User: How can a minibinder grip a site where a small nonpolar patch lies among mostly acidic side chains? The target is a TetR/AcrR family transcriptional regulator from Rhodobacterales.

Target: MKGGESKEPSTQRRSIGARRNPATEQAILDAAEALLVEKGVKGLTMEAVAKRARAGKATLYKWWPSRGALLVAVYERAKGTHLHEDKGTLIASITAFFRFVFAHWQTPKGQTFALIIAEAQGNADVAEALEHYRLERLEALSAVVDIAIARGEVKPGVTAEALAETIMATAWMRLLTGRLDTDPETLAHEVLGGLLKDGAS

Starting binder: SYLDQFPPEDQEFYRFLRELLREGIEPLALDPGGDSPRSRRYRQWEEFWNYKDRIRARYGARAFYRLILIAKIDHKIEVAEQ

Folding the sequences together gives this model.
Amino acid sequence: MKGGESKEPSTQRRSIGARRNPATEQAILDAAEALLVEKGVKGLTMEAVAKRARAGKATLYKWWPSRGALLVAVYERAKGTHLHEDKGTLIASITAFFRFVFAHWQTPKGQTFALIIAEAQGNADVAEALEHYRLERLEALSAVVDIAIARGEVKPGVTAEALAETIMATAWMRLLTGRLDTDPETLAHEVLGGLLKDGAS
Amino acid sequence: SYLDQFPPEDQEFYRFLRELLREGIEPLALDPGGDSPRSRRYRQWEEFWNYKDRIRARYGARAFYRLILIAKIDHKIEVAEQ
Repeated sequence: MKGGESKEPSTQRRSIGARRNPATEQAILDAAEALLVEKGVKGLTMEAVAKRARAGKATLYKWWPSRGALLVAVYERAKGTHLHEDKGTLIASITAFFRFVFAHWQTPKGQTFALIIAEAQGNADVAEALEHYRLERLEALSAVVDIAIARGEVKPGVTAEALAETIMATAWMRLLTGRLDTDPETLAHEVLGGLLKDGAS
Repeated sequence: SYLDQFPPEDQEFYRFLRELLREGIEPLALDPGGDSPRSRRYRQWEEFWNYKDRIRARYGARAFYRLILIAKIDHKIEVAEQ
């Protein structure tokens, strides 16, 4: 069934050429996650994933251009939708961010993130995928700071991107040095102190 | 308002986000398919990806994330007023 501008008409299902099959996508991610648990970050290969998922390697590479991209996708799926939230004030929003990531990174699936960072130091395709992921998270967190700036919470001269990068760097340092038991609200105040207008803290 | 910077067709993305939120669907959560209520909304997921691509290409990822945040804020206000 073809239509000029839409899935035509009536009661039909359109022939969808090169669209992703959601069930196939999840089977691949499930296979990759299982291999990650069984063999670690270094043991996850595109060939092993394709074999386990009963999927073509061409499909994998079309959707995930490298092993690094697939590793990050598995991590991101496991982390879920609790990425960035507005909690009414910047302090509350960043407290919630630290609380969520510190709790997640203590789970077996969340612990993978430190291993991905380590793999990136010796593997260019993992480093590239991690940098792409970092930039996406930076944009998302910068949007949270934008909302707070629009509310008048932040002193002049603070850029949203610079502050968001500082917040992310602080969280990564806690991860990489084994300090995930840091109190999220105390840390948010330490990072944001001096940058907020009176009454915002 | 923040939406005023977008032409009407791009403001449709905000309205689509609000509908997803009213149905209890997280805008950034991907549904793997099958018989779930999210899977039965596959056509609307296609519309989400089309809007995502257009918004990100024209205004960047930050504008995309701000639209989602604003839709979530407005949804929380709507729910609180019920």

Reply: It has to cover that patch while leaving nearby charges with partners or access to water. All structures and binding effects here are predictions from evaluating modelled interfaces, not measurements.

User: What does Y65->E do in the binder's helix 3?

Reply: Computed binding drops sharply. Tyrosine hydrogen-bonds to target E136 and R137 and rests against E139 and A140. Glutamate yields no reliable placement, plausibly because the ring and its hydroxyl are lost.

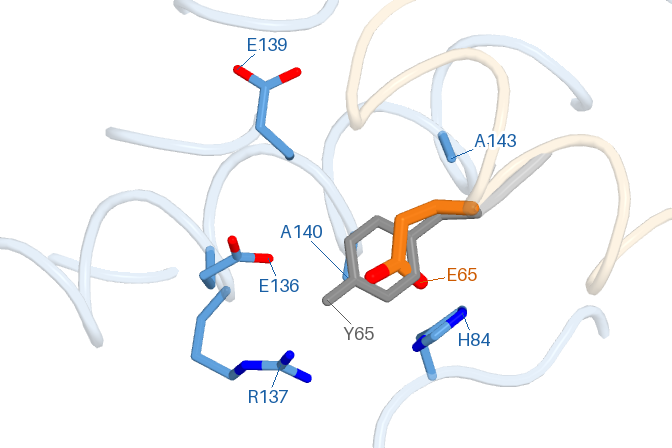
Y65->E beside target E136, R137 and E139, with the old side chain gray, the new one orange and target residues blue. Only one of the repeated predictions is pictured each time, with dashes for its possible hydrogen bonds; the description keeps to bonds found in a majority of the models.

User: And a different ring, Y65->H?

Reply: This is expected to hurt greatly. Histidine keeps the target E136 bond and A140 contact but loses R137 and E139. The binder shifts, and its L28 meets target L83, evidently without compensating.

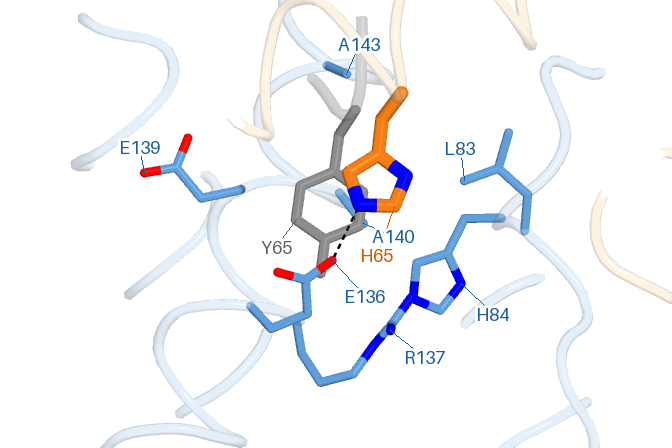
Y65->H near target L83, E136, R137 and A140.

User: What about R66->F, next along the helix?

Reply: Computed binding goes far down. Arginine lies against target A143 and D146, forming a salt bridge with the latter. Phenylalanine cannot pair with that acid, which may explain why the binder's position becomes uncertain.

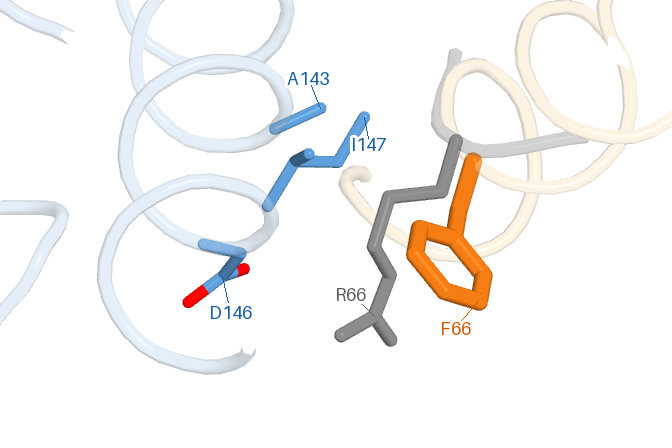
R66->F beside target A143, D146 and I147.

User: How does Y65->A fare?

Reply: It is expected to hurt badly. The binder moves, and alanine retains only target A140 among tyrosine's partners. A methyl group offers neither the reach nor the hydrogen bonding.

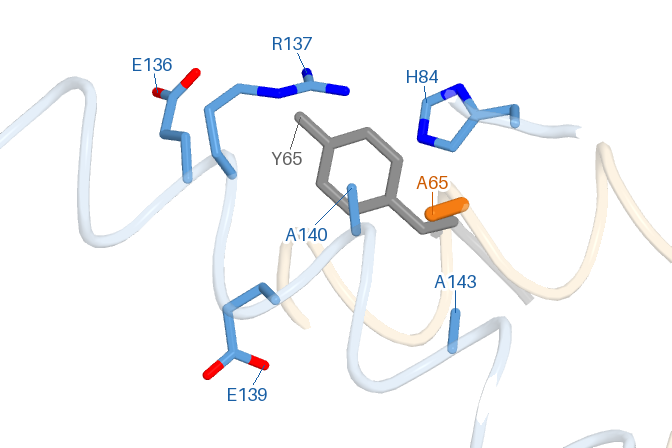
Y65->A near target E136, R137 and A140.

User: What happens with L69->E, also in helix 3?

Reply: Computed binding goes down. Leucine touches target E85 and the nonpolar A143, V144 and I147. In a shifted complex, glutamate keeps E85 and I147 and bonds to the target D86 backbone, while binder K76 loses its bond there. Uncovering A143 and V144 probably contributes to the cost.

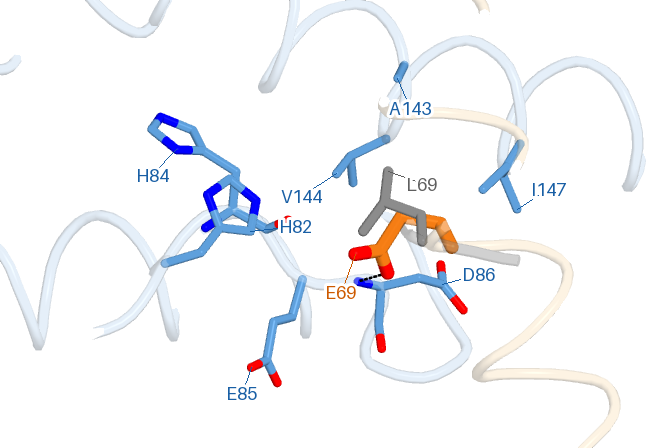
L69->E among target E85, D86, A143, V144 and I147.

User: And Y65->D?

Reply: Aspartate is expected to hurt. The binder repositions, and this residue touches only target A140, losing both hydrogen bonds. The contacts do not explain why the loss is milder than with alanine.

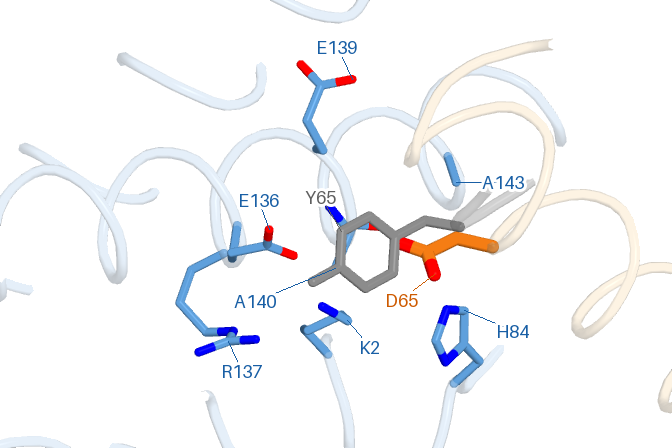
Y65->D near target E136, R137, E139 and A140.

User: What does R62->Q do, earlier in helix 3?

Reply: Computed binding falls steeply. Arginine contacts target E139 and S142 and forms a salt bridge with D146. Neutral glutamine leaves the docking unresolved, suggesting that polarity alone is insufficient.

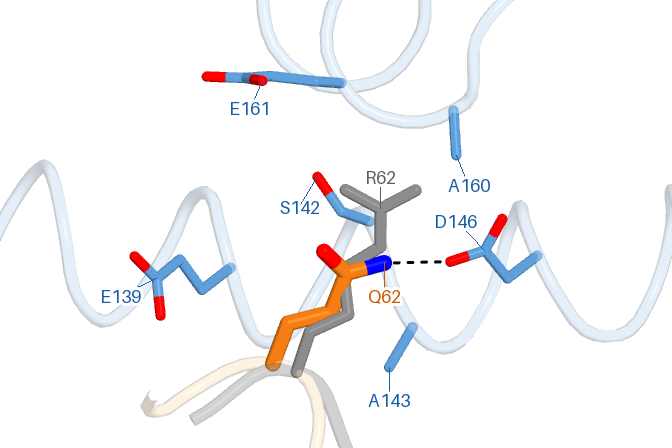
R62->Q beside target E139, S142 and D146.

User: What about R62->Y?

Reply: This too is expected to hurt greatly, with no dependable bound arrangement. Tyrosine's bulk apparently cannot replace a positive charge beside target D146.

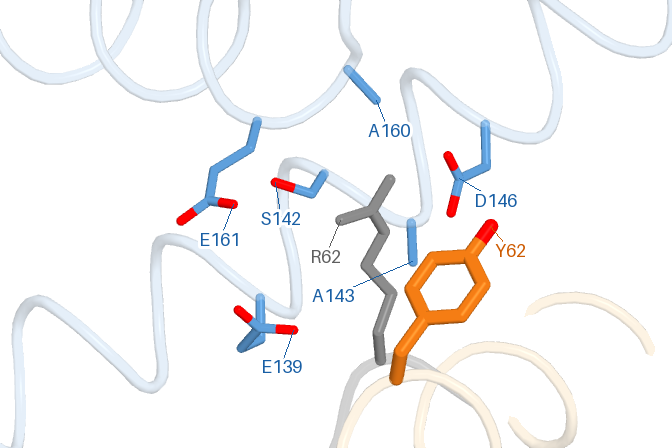
R62->Y near target S142, D146 and E161.

User: How about Y65->R?

Reply: Computed binding plunges, and the binder cannot be placed with confidence. Although target E136 and E139 are acidic, this spot seems to need tyrosine's shape and hydroxyl more than an opposite charge.

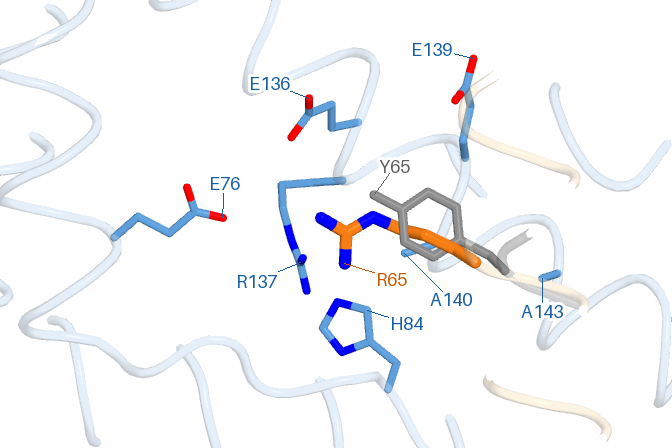
Y65->R among target E136, R137 and E139.

User: What comes of K72->Q in helix 3?

Reply: Computed binding goes up, and this becomes the working design. Lysine has a salt bridge with target E85, whereas glutamine makes no lasting contact and the binder shifts. Exposed salt bridges can contribute little because water competes for both charges, so the new fit may outweigh the lost pair.

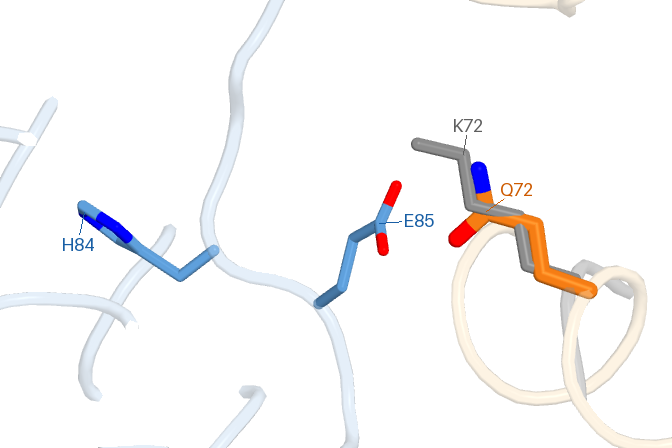
K72->Q beside target H84 and E85.

User: With that carried forward, what does R62->E do?

Reply: It is expected to hurt severely. In the working design, arginine touches target S142 and pairs with both D146 and E161. Glutamate gives no trustworthy placement, probably because repulsion replaces those salt bridges.

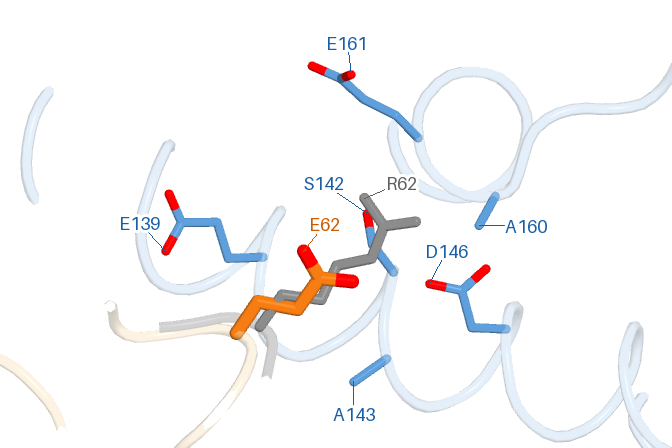
R62->E near target S142, D146 and E161.

User: And P32->A, in a binder loop?

Reply: This is expected to help, so it joins K72->Q in the working design. Proline only grazes target R19 and E25, and alanine has no persistent partner. The binder shifts, bringing its L28 against target T81. Removing proline's backbone constraint may let the loop settle more favorably.

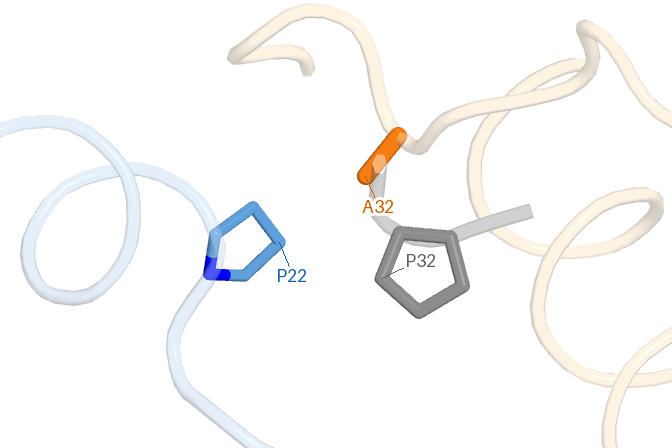
P32->A with target P22.

User: What about N50->D in helix 2?

Reply: Computed binding is essentially unchanged, and the working design keeps asparagine. Its hydrogen bond to target R19 disappears, and aspartate forms no stable contact despite its complementary charge. That bond seems to contribute little.

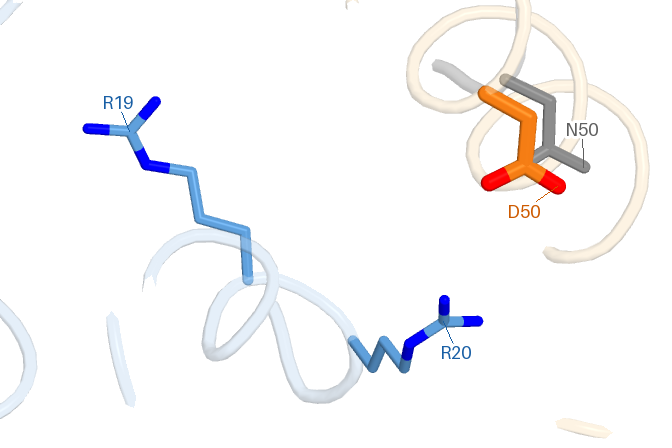
N50->D near target R19 and R20.

User: How does Y65->L fare?

Reply: Computed binding goes down heavily. Tyrosine now nestles against target L83, E136, E139 and A140 while bonding to E136 and R137. Leucine leaves the complex poorly defined, so nonpolar bulk alone appears inadequate.

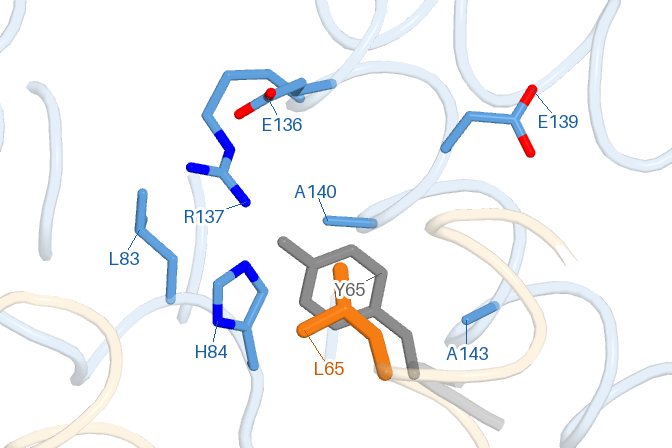
Y65->L among target L83, E136, R137 and A140.

User: And N50->F?

Reply: It is expected to make little difference and is not kept. The bond to target R19 goes, while a shift brings binder L28, Y42 and E46 against target H84, P22 and R19, respectively. Added contacts need not raise predicted affinity.

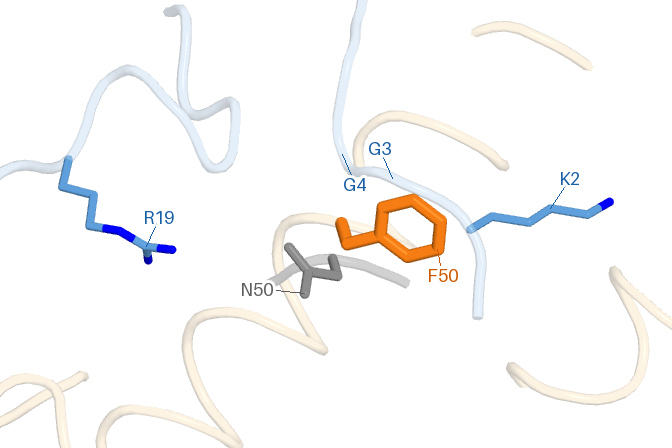
N50->F near target K2, G3, G4 and R19.

User: What does Y59->F do in helix 2?

Reply: It is expected to hurt considerably. Neither ring holds a target contact, yet the binder shifts, its E46 pairing with target R19 and its R62 touching target E139. These gains do not explain the decline.

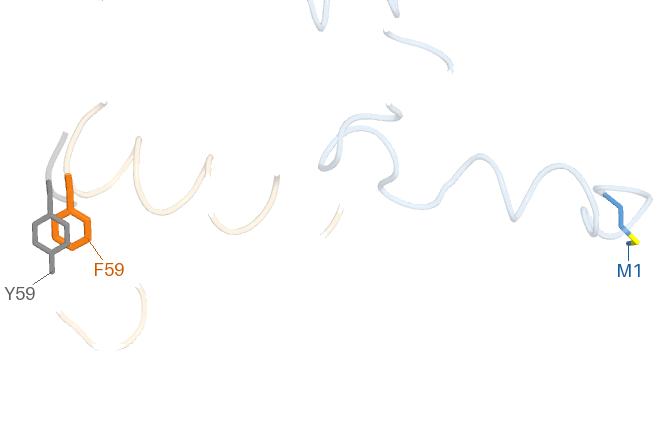
Y59->F with target M1.

User: What about Y59->W?

Reply: Computed binding stays about level, so tyrosine remains. Tryptophan likewise has no regular partner on the target, although binder L28 and Y65 both gain contact with target H84.

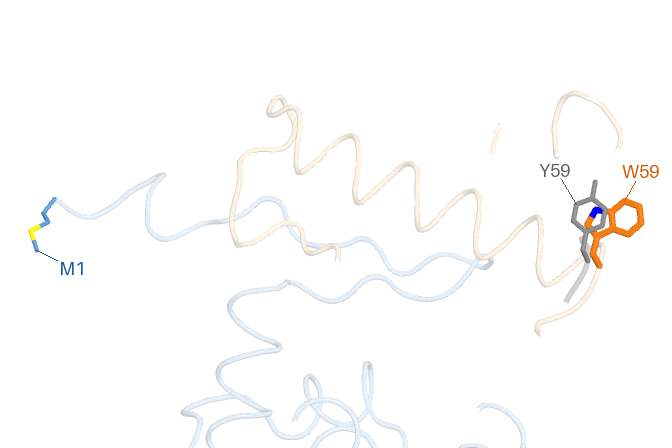
Y59->W with target M1.

User: And Y59->L?

Reply: Computed binding falls a long way. Leucine also lacks a lasting target contact, and the binder moves, its N50 resting against target R19 and its R66 against target A143. Tyrosine and tryptophan both combine a ring with a hydrogen-bond donor, which might support the binder's own structure, but the interface contacts cannot establish that.

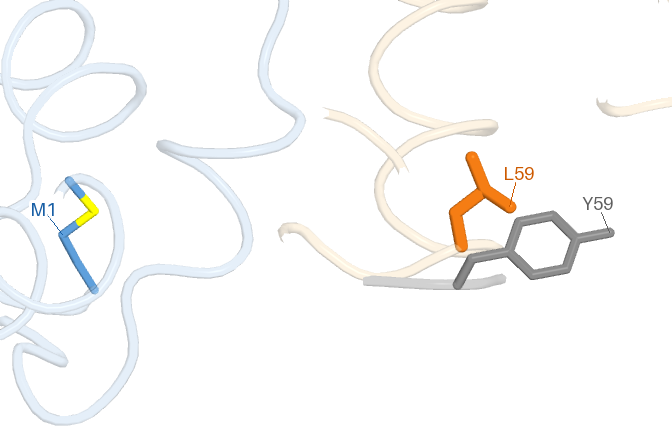
Y59->L with target M1.

User: Which design comes out best, and what does this target want?

Reply: The best is K72->Q + P32->A, with computed binding above the start and a confidently modelled interface.

Final binder: SYLDQFPPEDQEFYRFLRELLREGIEPLALDAGGDSPRSRRYRQWEEFWNYKDRIRARYGARAFYRLILIAQIDHKIEVAEQ

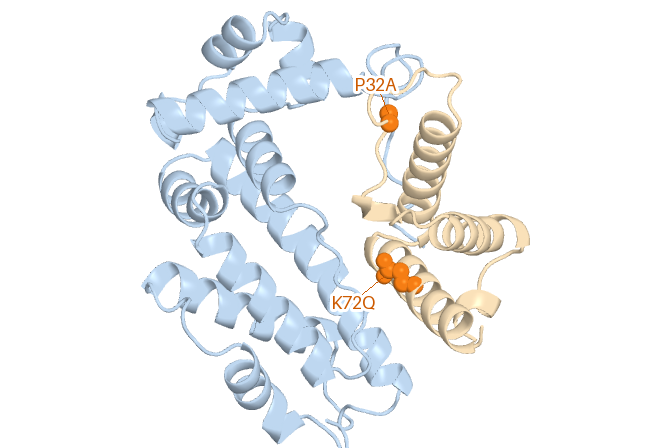
The final complex, with the target pale blue, the binder pale orange and its A32 and Q72 side chains as orange spheres.

The predictions favor an interface carried by binder helix 3. They call for tyrosine at 65, combining ring packing with hydrogen bonds to target E136 and R137, and arginines at 62 and 66, both pairing with target D146 and the former also with E161. Leucine at 69 suits the target's nonpolar L83, A143, V144 and I147. Binder I68, I70 and I73 extend that packing, and binder R56 pairs with target E136, though no substitution tests them.

Around this core, the predictions favor glutamine at binder position 72 and alanine at 32, and tolerate both substitutions at 50. They argue against replacing Y65, removing the positive charge at 62 or 66, putting an acid at 69, or using phenylalanine or leucine at 59.